# Reshaping a minibinder for a MerR family regulator

The target is a MerR family transcriptional regulator from Actinomycetes, possibly just one domain of it.

Target sequence: MTYRALMPGYGTETARAVMRAVHAEDIALALTLVNAGHAALHDQRLSLQAAGEALETVAGQTPDPSAPSRPGPLRIGEVAARIGVRTSALRVWESAGLLRPRRDRGTGYRVYGPSDIRDARMIDLLRQVRYPLPQIWPVLEGLRRTGSSEALRTVIARRQEGLAQRAAAMLEGSCRLHHYLTENRSAEDR

Starting binder: SDERARKAADQLVDFFDKGDDDDYDDFQYILRRIRSLSPDQREEFKKEFQKNHGDYEPFLKFLQ

A model of the two together, with the target as the first chain:
Amino acid sequence: MTYRALMPGYGTETARAVMRAVHAEDIALALTLVNAGHAALHDQRLSLQAAGEALETVAGQTPDPSAPSRPGPLRIGEVAARIGVRTSALRVWESAGLLRPRRDRGTGYRVYGPSDIRDARMIDLLRQVRYPLPQIWPVLEGLRRTGSSEALRTVIARRQEGLAQRAAAMLEGSCRLHHYLTENRSAEDR
Amino acid sequence: SDERARKAADQLVDFFDKGDDDDYDDFQYILRRIRSLSPDQREEFKKEFQKNHGDYEPFLKFLQ
């Protein structure tokens, strides 16, 4: 019963660890694990808020498609340095189908234009807040096709609501755990 | 049974959900396992993968 109440907010692994600690009569560890769950959720909320603000800024910097010249192309190492990621991350995103930089005819090096750099910034920010890679594609396609950040706003709002629902589930689980520890646990402890 | 296809799909889903994007070698290892599947196993992989991420067309086309 108590384990099942903990699962929606804290997840399966944390809920198990809490109940193992309770059964081992290590209440200090159980409370530490609960507190760590709340701290992690709070950090996720703050990170999502900051990422949402940064994502709106990045999306708003997309150049007019009719603008005259392409800026000088950047190679993968220059893009990685500019965004603050490793080149291996950019290669993962390309292999996952999220990026398709052109190749230089003479050297074969990857060449990133302004929209490739914008998309890489978007991927980085969304991955920092734990979006699965496939969920990022509709955001990038919306920006590429129409210039609209509506898909971005939709995925951010859904995640914000999900975190609020997790907070409520954590509150319910903590309430049930507290009740177990103070009123029902004495029969289980002997 | 198609356990190899299921395991490859599970590995890819785990990578997409919470993997370390800096770990290009791990991703390439997963892709190599997928590419080593027989045609029938690859179809089973696609079905298993789609249960979690639906129709991620840009990536599924890339595997072809």

The site comprises the target's helical stretch from Ser88 to Ala96, the flanking loop residues Arg86, Gly97 and Leu98, and a second patch formed by Arg127, Pro132, Leu133, Pro134 and Trp137. The binder is 64 residues long, so any higher number below refers to the target, and any other to the binder.

All structures and changes in binding described here are predictions, not measurements. Each round makes substitutions in the best design so far and is compared with it.

## Round 1: Asp17 to Ile, Asp21 to Glu, Asp23 to Met

The binder's Asp17 rests against target Pro132, and Asp23 grazes Val92. Asp21 hydrogen-bonds to Trp93 and forms a salt bridge with Arg127.

By the model's reckoning, the variant is a far weaker binder than the starting design, which stays. No reliable pose emerges. Lengthening Asp21 may upset its polar pairing, but the three effects cannot be separated.

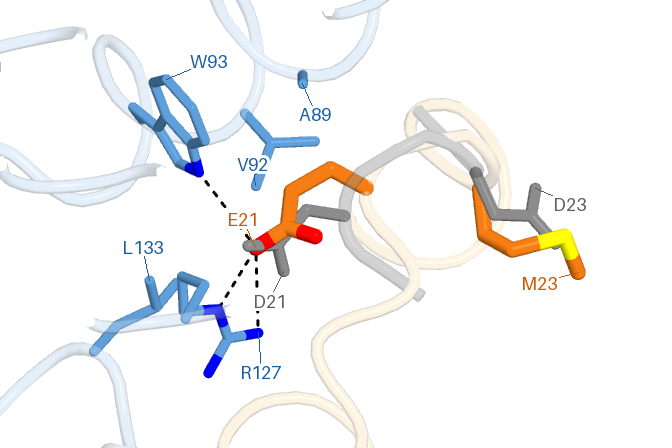
Asp21 to Glu and Asp23 to Met near target Val92, Trp93 and Arg127, with old side chains gray, new ones orange and target residues blue. In every panel, a dashed line is a polar contact in that particular model; some don't hold up in repeat predictions, and the text doesn't count them.

## Round 2: Phe62 to Lys

Phe62, in the binder's fourth helix, lies against target Ser95.

Scored against the starting design, the variant is predicted to bind better, and Lys62 is carried forward. The lysine hydrogen-bonds to the backbone of Glu94 and Ser95, while binder Pro58 gains contact with Gly97. Backbone carbonyls near the end of a helix often lack partners, so an ammonium group probably suits this spot better than a phenyl ring.

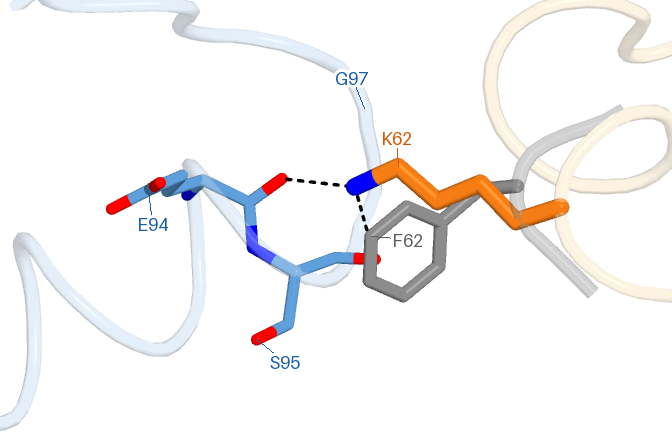
Phe62 to Lys beside target Glu94, Ser95 and Gly97.

## Round 3: Phe16 to Asn, Asp17 to Trp, His53 to Tyr

Phe16 nestles against target Ala96, Leu133 and Pro134, and its backbone hydrogen-bonds to Arg127 and to the backbone of Leu133. Asp17 touches Pro132, and His53 touches Pro132 and Pro134.

The modelled complex seems much more loosely bound, and the substitutions are dropped. The pose shifts: Asn16 only brushes Arg130, Trp17 lies on Trp93, Arg127 and Leu133, and Tyr53 keeps Pro134. Binder Asp21 gives up Trp93 and Arg127 for a salt bridge with Arg86. Losing the phenyl anchor and adding bulk next to it could both contribute.

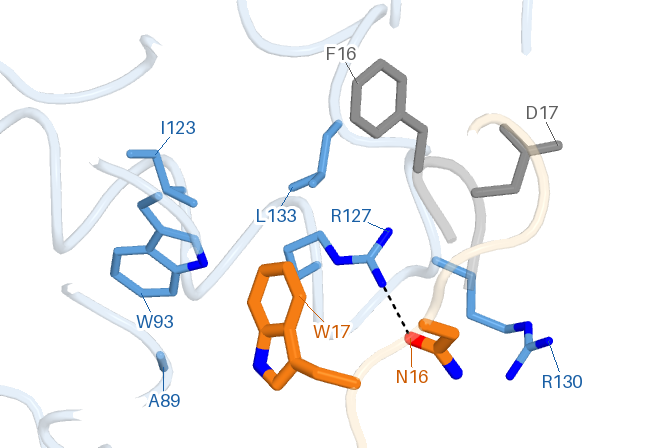
Phe16 to Asn and Asp17 to Trp near target Trp93, Arg127, Arg130 and Leu133, with the old binder laid onto the new pose.

## Round 4: Lys18 to Asp, Tyr56 to Gln, Lys62 to Arg

Lys18 just reaches target Arg127. Tyr56, in a binder loop, hydrogen-bonds to the Ala96 backbone and leans on Pro134 and Trp137. Lys62 bonds to the backbone of Glu94 and Ser95.

The variant behaves as a compromised binder in the prediction and is set aside. Asp18 makes no lasting contact, and Gln56 retains only Pro134. Arg62 trades the backbone bonds for contact with Trp137, close to the like charge of Arg100. Binder Phe15 and Phe16 also lose their bonds to Arg127. Lost hydrogen bonds and repulsion plausibly outweigh some new contacts elsewhere.

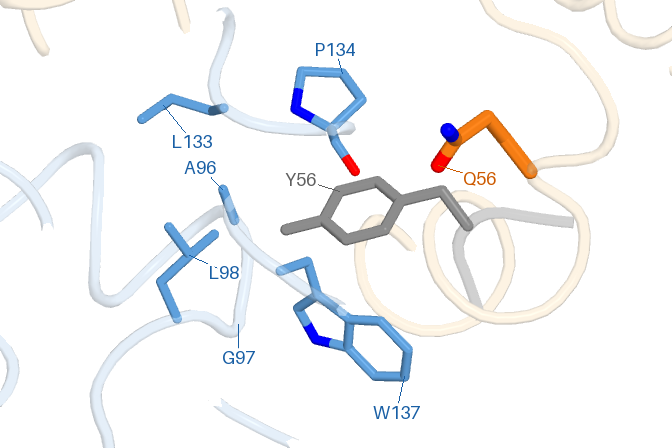
Tyr56 to Gln near target Ala96, Pro134 and Trp137.

## Round 5: Tyr24 to Trp, Tyr56 to Leu, Pro58 to Glu

Tyr24, in the second helix, covers target Ser88, Arg91 and Val92. Tyr56 bridges Ala96, Pro134 and Trp137, and Pro58 sits against Gly97 and Trp137.

On evaluation, this binder is expected to bind far more weakly than the best design so far, and it is discarded. Its placement is uncertain. Leucine cannot supply the tyrosine's hydrogen bond, and glutamate brings charge to a nonpolar contact, but no single cause is established.

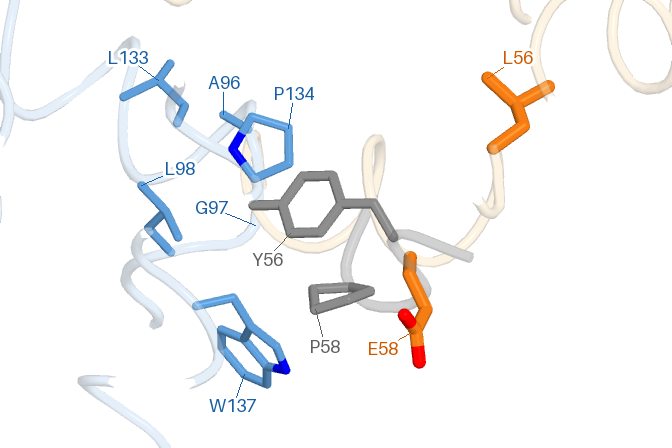
Tyr56 to Leu and Pro58 to Glu near target Ala96, Gly97, Pro134 and Trp137, with the variant laid onto the earlier pose.

## Round 6: Phe16 to Arg, Phe49 to Tyr, Pro58 to Tyr

Phe16 occupies the surface formed by target Ala96, Leu133 and Pro134. Phe49 skims Pro134, and Pro58 meets Gly97 and Trp137.

The model rates this variant a much weaker binder, so it is not kept. It finds no convincing pose. One possible cause is that Arg16 would put positive charge on a hydrophobic patch near Arg127.

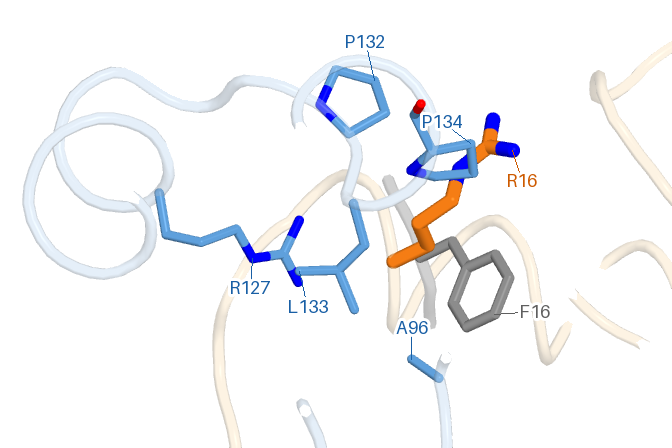
Phe16 to Arg near target Ala96, Arg127, Leu133 and Pro134, with the variant laid onto the earlier pose.

## Round 7: Gly19 to Pro, Phe27 to Tyr, Phe49 to Tyr

Gly19, in the loop after the first helix, lightly touches target Arg127. Phe27 lies over Val92, Ser95 and Ala96, and Phe49 is at the edge of Pro134.

Against the best design so far, computed binding is judged far worse, and the variant is abandoned. There is no dependable pose to explain why. Proline could distort the loop, or the added hydroxyls could be buried without partners.

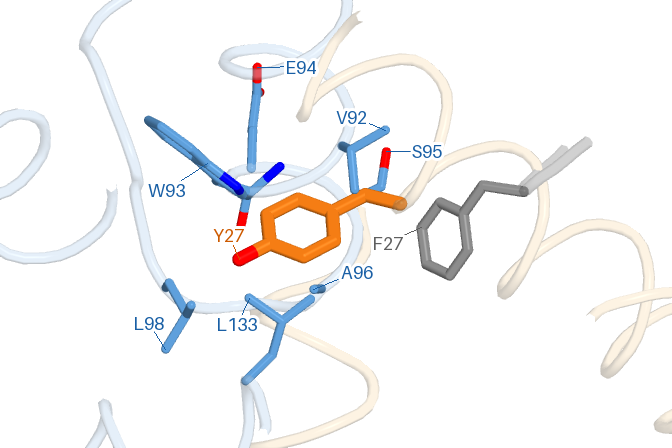
Phe27 to Tyr near target Val92, Ser95 and Ala96, with the variant laid onto the earlier pose.

## Round 8: Phe15 to Trp, Asp17 to Ser, Asp22 to Val

Phe15 contacts target Val92 and bonds to Arg127 through its backbone. Asp17 touches Pro132. Asp22 lies against Arg86, and its backbone bonds to Ser88.

With these substitutions the predicted complex seems far looser, and none is retained. Trp15 has no stable target contact, Ser17 scarcely reaches Pro132, and Val22 moves onto Val92. The bonds from binder Phe16 to Arg127 and from Asp21 to Trp93 vanish too, suggesting that the whole segment has been unseated.

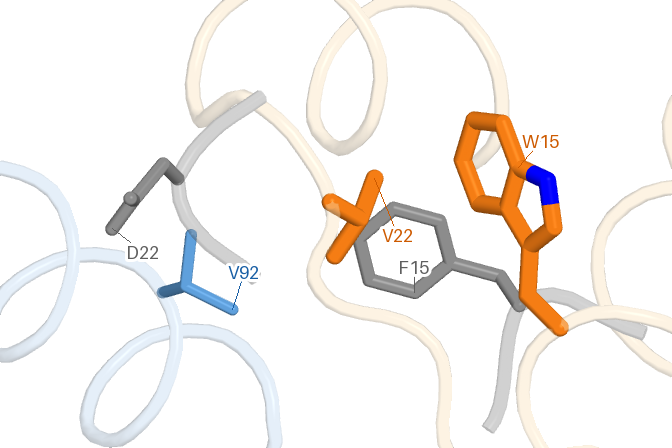
Phe15 to Trp and Asp22 to Val near target Val92, with the old binder laid onto the new pose.

## Round 9: Tyr24 to Phe, Phe27 to Leu, Glu57 to Lys

Tyr24 covers target Ser88, Arg91 and Val92, and Phe27 covers Val92, Ser95 and Ala96. Glu57 has no consistent target contact.

The variant behaves as an improved binder in the model, and all three substitutions are carried forward. Phe24 keeps the tyrosine's contacts, so the hydroxyl appears dispensable. Leu27 touches only Val92, Lys57 remains clear of the target, and binder Asp21 now also meets Val92. A snugger fit around that valine is possible, but the contacts do not clearly explain the gain or assign it to one substitution.

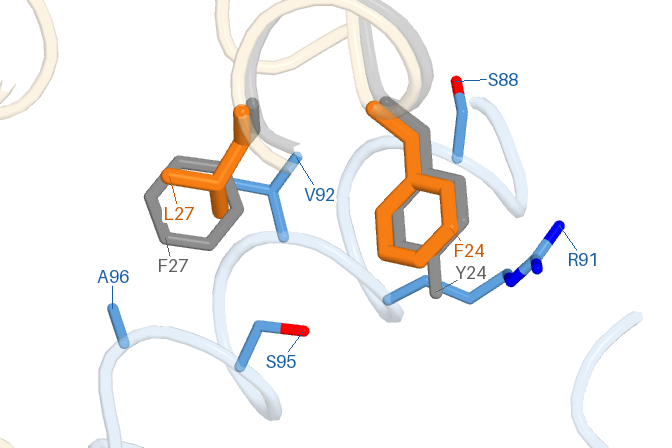
Tyr24 to Phe and Phe27 to Leu along target Ser88, Arg91, Val92, Ser95 and Ala96.

## Round 10: Phe24 to Met

The ring of Phe24 spans target Ser88, Arg91 and Val92.

Evaluated alone, methionine is predicted to bind much more weakly, so Phe24 stays. Met24 reaches Arg91 and Val92 but not Ser88, and binder Phe15 loses its backbone bond to Arg127. A flat, rigid ring probably seats on this helix face better than a flexible chain of similar hydrophobicity.

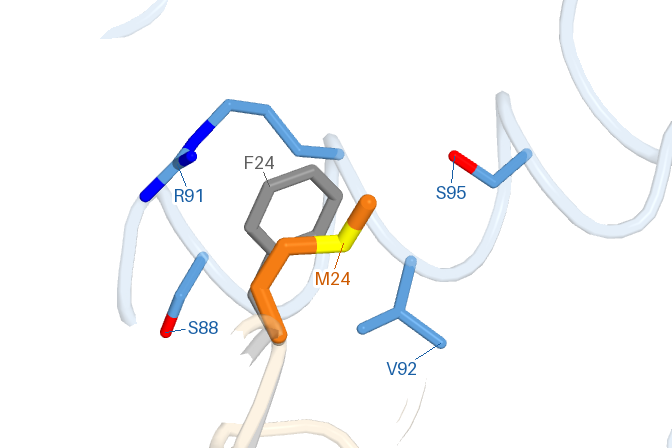
Phe24 to Met beside target Ser88, Arg91 and Val92.

## Round 11: Tyr56 to Phe

Tyr56 hydrogen-bonds to the target's Ala96 backbone while resting on Pro134 and Trp137.

By the model's estimate, the variant is a weaker binder than the best design so far, and tyrosine remains. Phe56 keeps Pro134 and Trp137 and adds Leu98, but the hydrogen bond is gone. Since only the hydroxyl differs, that bond is the likely source of tyrosine's advantage.

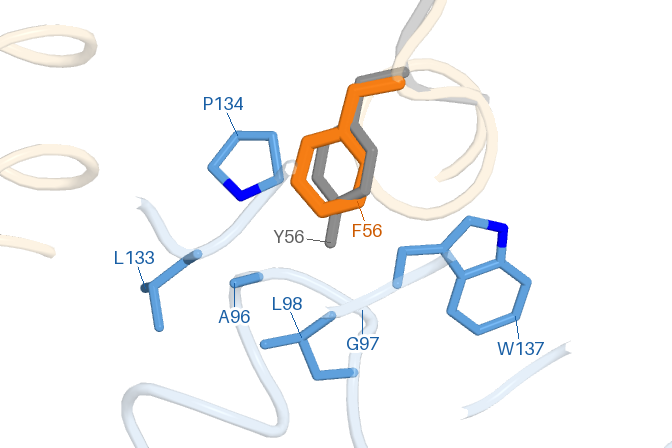
Tyr56 to Phe among target Ala96, Leu98, Pro134 and Trp137.

## Round 12: Asp17 to Tyr, Asp21 to Glu, Tyr56 to Met

Asp17 touches target Pro132 and now bonds to Arg127 through its backbone. Asp21 engages Val92, Trp93 and Arg127, and Tyr56 engages Ala96, Pro134 and Trp137.

When scored, the variant's predicted binding is far worse, and it goes no further. Tyr17 lies on Pro132 and Pro134, while Met56 holds only Pro134. Glu21 keeps the salt bridge and touches Ala89, Val92 and Leu133, but loses the Trp93 bond. Binder positions 15 to 17 all lose their backbone bonds to Arg127. Extra packing apparently cannot replace this polar network.

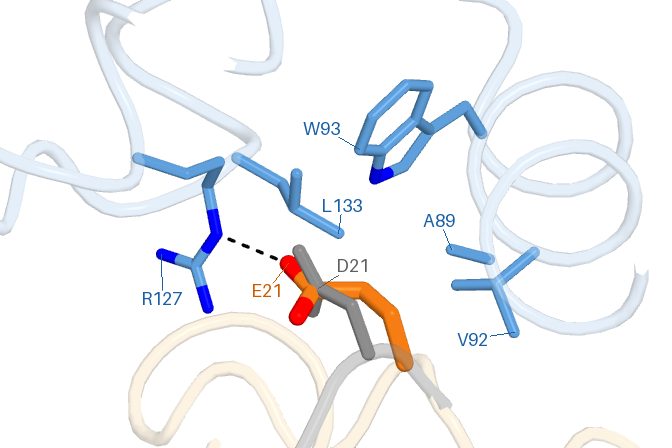
Asp21 to Glu among target Ala89, Val92, Trp93, Arg127 and Leu133.

## Round 13: Tyr56 to Trp

Here the only change is to the tyrosine that links the target's Ala96 backbone with Pro134 and Trp137.

With Trp56, the computed complex seems much less tightly bound, so Tyr56 is kept. The indole contacts Ala96, Leu133, Pro134 and Trp137 but lacks the hydrogen bond. The binder's backbone also loses bonds from Phe15 and Asp17 to Arg127, and from Phe16 to Leu133. The larger ring may wedge the first helix away, which would explain why it costs more than phenylalanine.

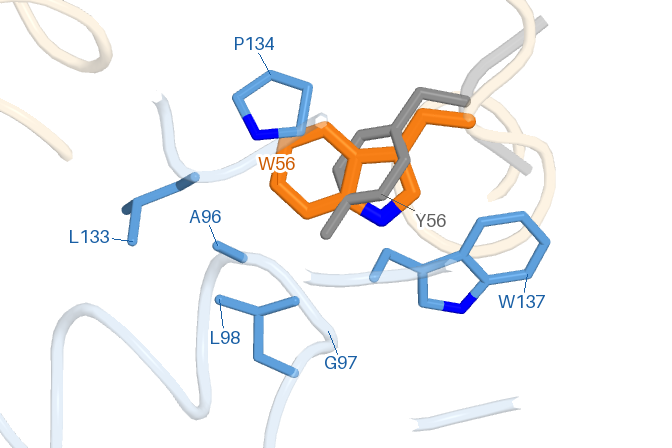
Tyr56 to Trp among target Ala96, Leu133, Pro134 and Trp137.

## Round 14: Pro58 to Leu

Pro58, near the start of the fourth helix, fits against target Gly97 and Trp137.

In the prediction, the variant behaves as a severely compromised binder, and proline stays. No trustworthy pose is obtained. Proline's compact ring may both suit Trp137 and fix the local backbone, a reading consistent with the glutamate and tyrosine variants, although those carry other substitutions.

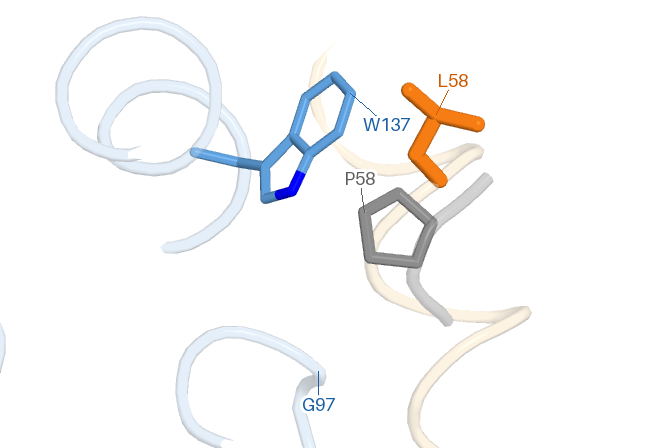
Pro58 to Leu near target Gly97 and Trp137, with the variant laid onto the earlier pose.

## Round 15: Phe24 to Ile, Pro58 to Phe, Lys62 to Gly

Phe24 covers target Ser88, Arg91 and Val92, Pro58 meets Gly97 and Trp137, and Lys62 bonds to the backbone of Glu94 and Ser95.

This binder is evaluated as likely to bind far more weakly, and it is not adopted. The model cannot place it with confidence. The aromatic ring, the proline and the ammonium group all go at once, so any of them could matter.

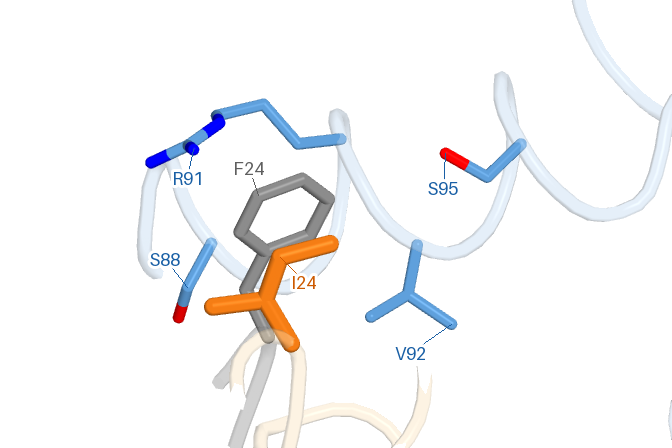
Phe24 to Ile beside target Ser88, Arg91 and Val92.

## Round 16: Phe24 to Leu, Leu27 to Gln, His53 to Gln

Phe24 and Leu27 share target Val92, with Phe24 extending to Ser88 and Arg91. His53 rests on Pro132 and Pro134.

The model reckons this variant a far weaker binder, and the best design so far stands. Its pose is unresolved. Removing the ring at position 24 and making position 27 polar may spoil the cover over Val92, though His53 to Gln could also contribute.

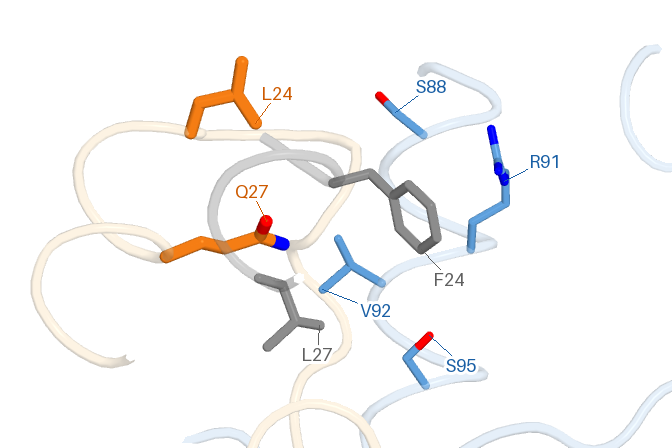
Phe24 to Leu and Leu27 to Gln near target Ser88, Arg91 and Val92, with the variant laid onto the earlier pose.

## The resulting design

The best design overall comes from round 9 and carries Tyr24 to Phe, Phe27 to Leu, Glu57 to Lys and Phe62 to Lys. It is predicted to bind far better than the start, with a confidently modelled interface.

Final sequence: SDERARKAADQLVDFFDKGDDDDFDDLQYILRRIRSLSPDQREEFKKEFQKNHGDYKPFLKKLQ

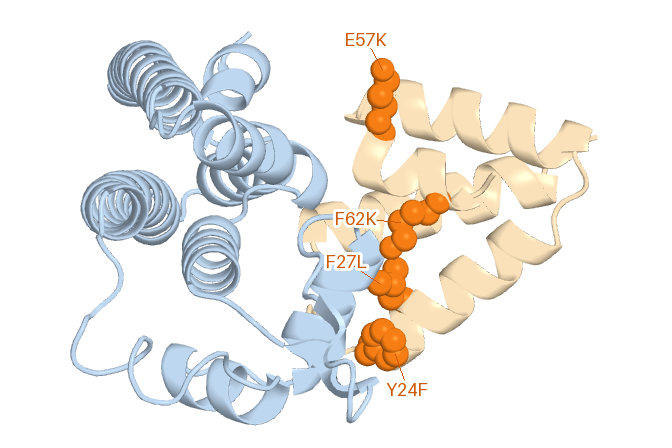
The final complex, with the target pale blue, the binder pale orange and side chains that differ from the start shown as orange spheres.

## What this target wants from a binder

The predictions favor hydrophobic cover for target Val92, supplied by binder Phe15, Phe24 and Leu27, and for the Ala96, Leu133 and Pro134 patch, supplied by Phe16. At position 24 they prefer a phenyl ring to a flexible chain. Near target Pro134 and Trp137 they favor Tyr56, whose hydroxyl reaches the Ala96 backbone, and the compact Pro58.

They also favor well-placed polar groups. Binder Lys62 serves the backbone of target Glu94 and Ser95, Asp21 joins Trp93 to Arg127, and the backbone of positions 15 to 17 holds Arg127. Binder Asp22 and His53 add contacts at the margins. Preferences at positions 15, 16, 17, 21, 22, 27 and 53 are less certain, since these change only in combination.

The predictions argue against removing the hydroxyl or enlarging the ring at position 56, replacing Pro58, and making position 24 aliphatic. More contact is not enough: added packing repeatedly accompanies weaker predicted binding when the hydrogen bonds to target Arg127 or Ala96 are lost.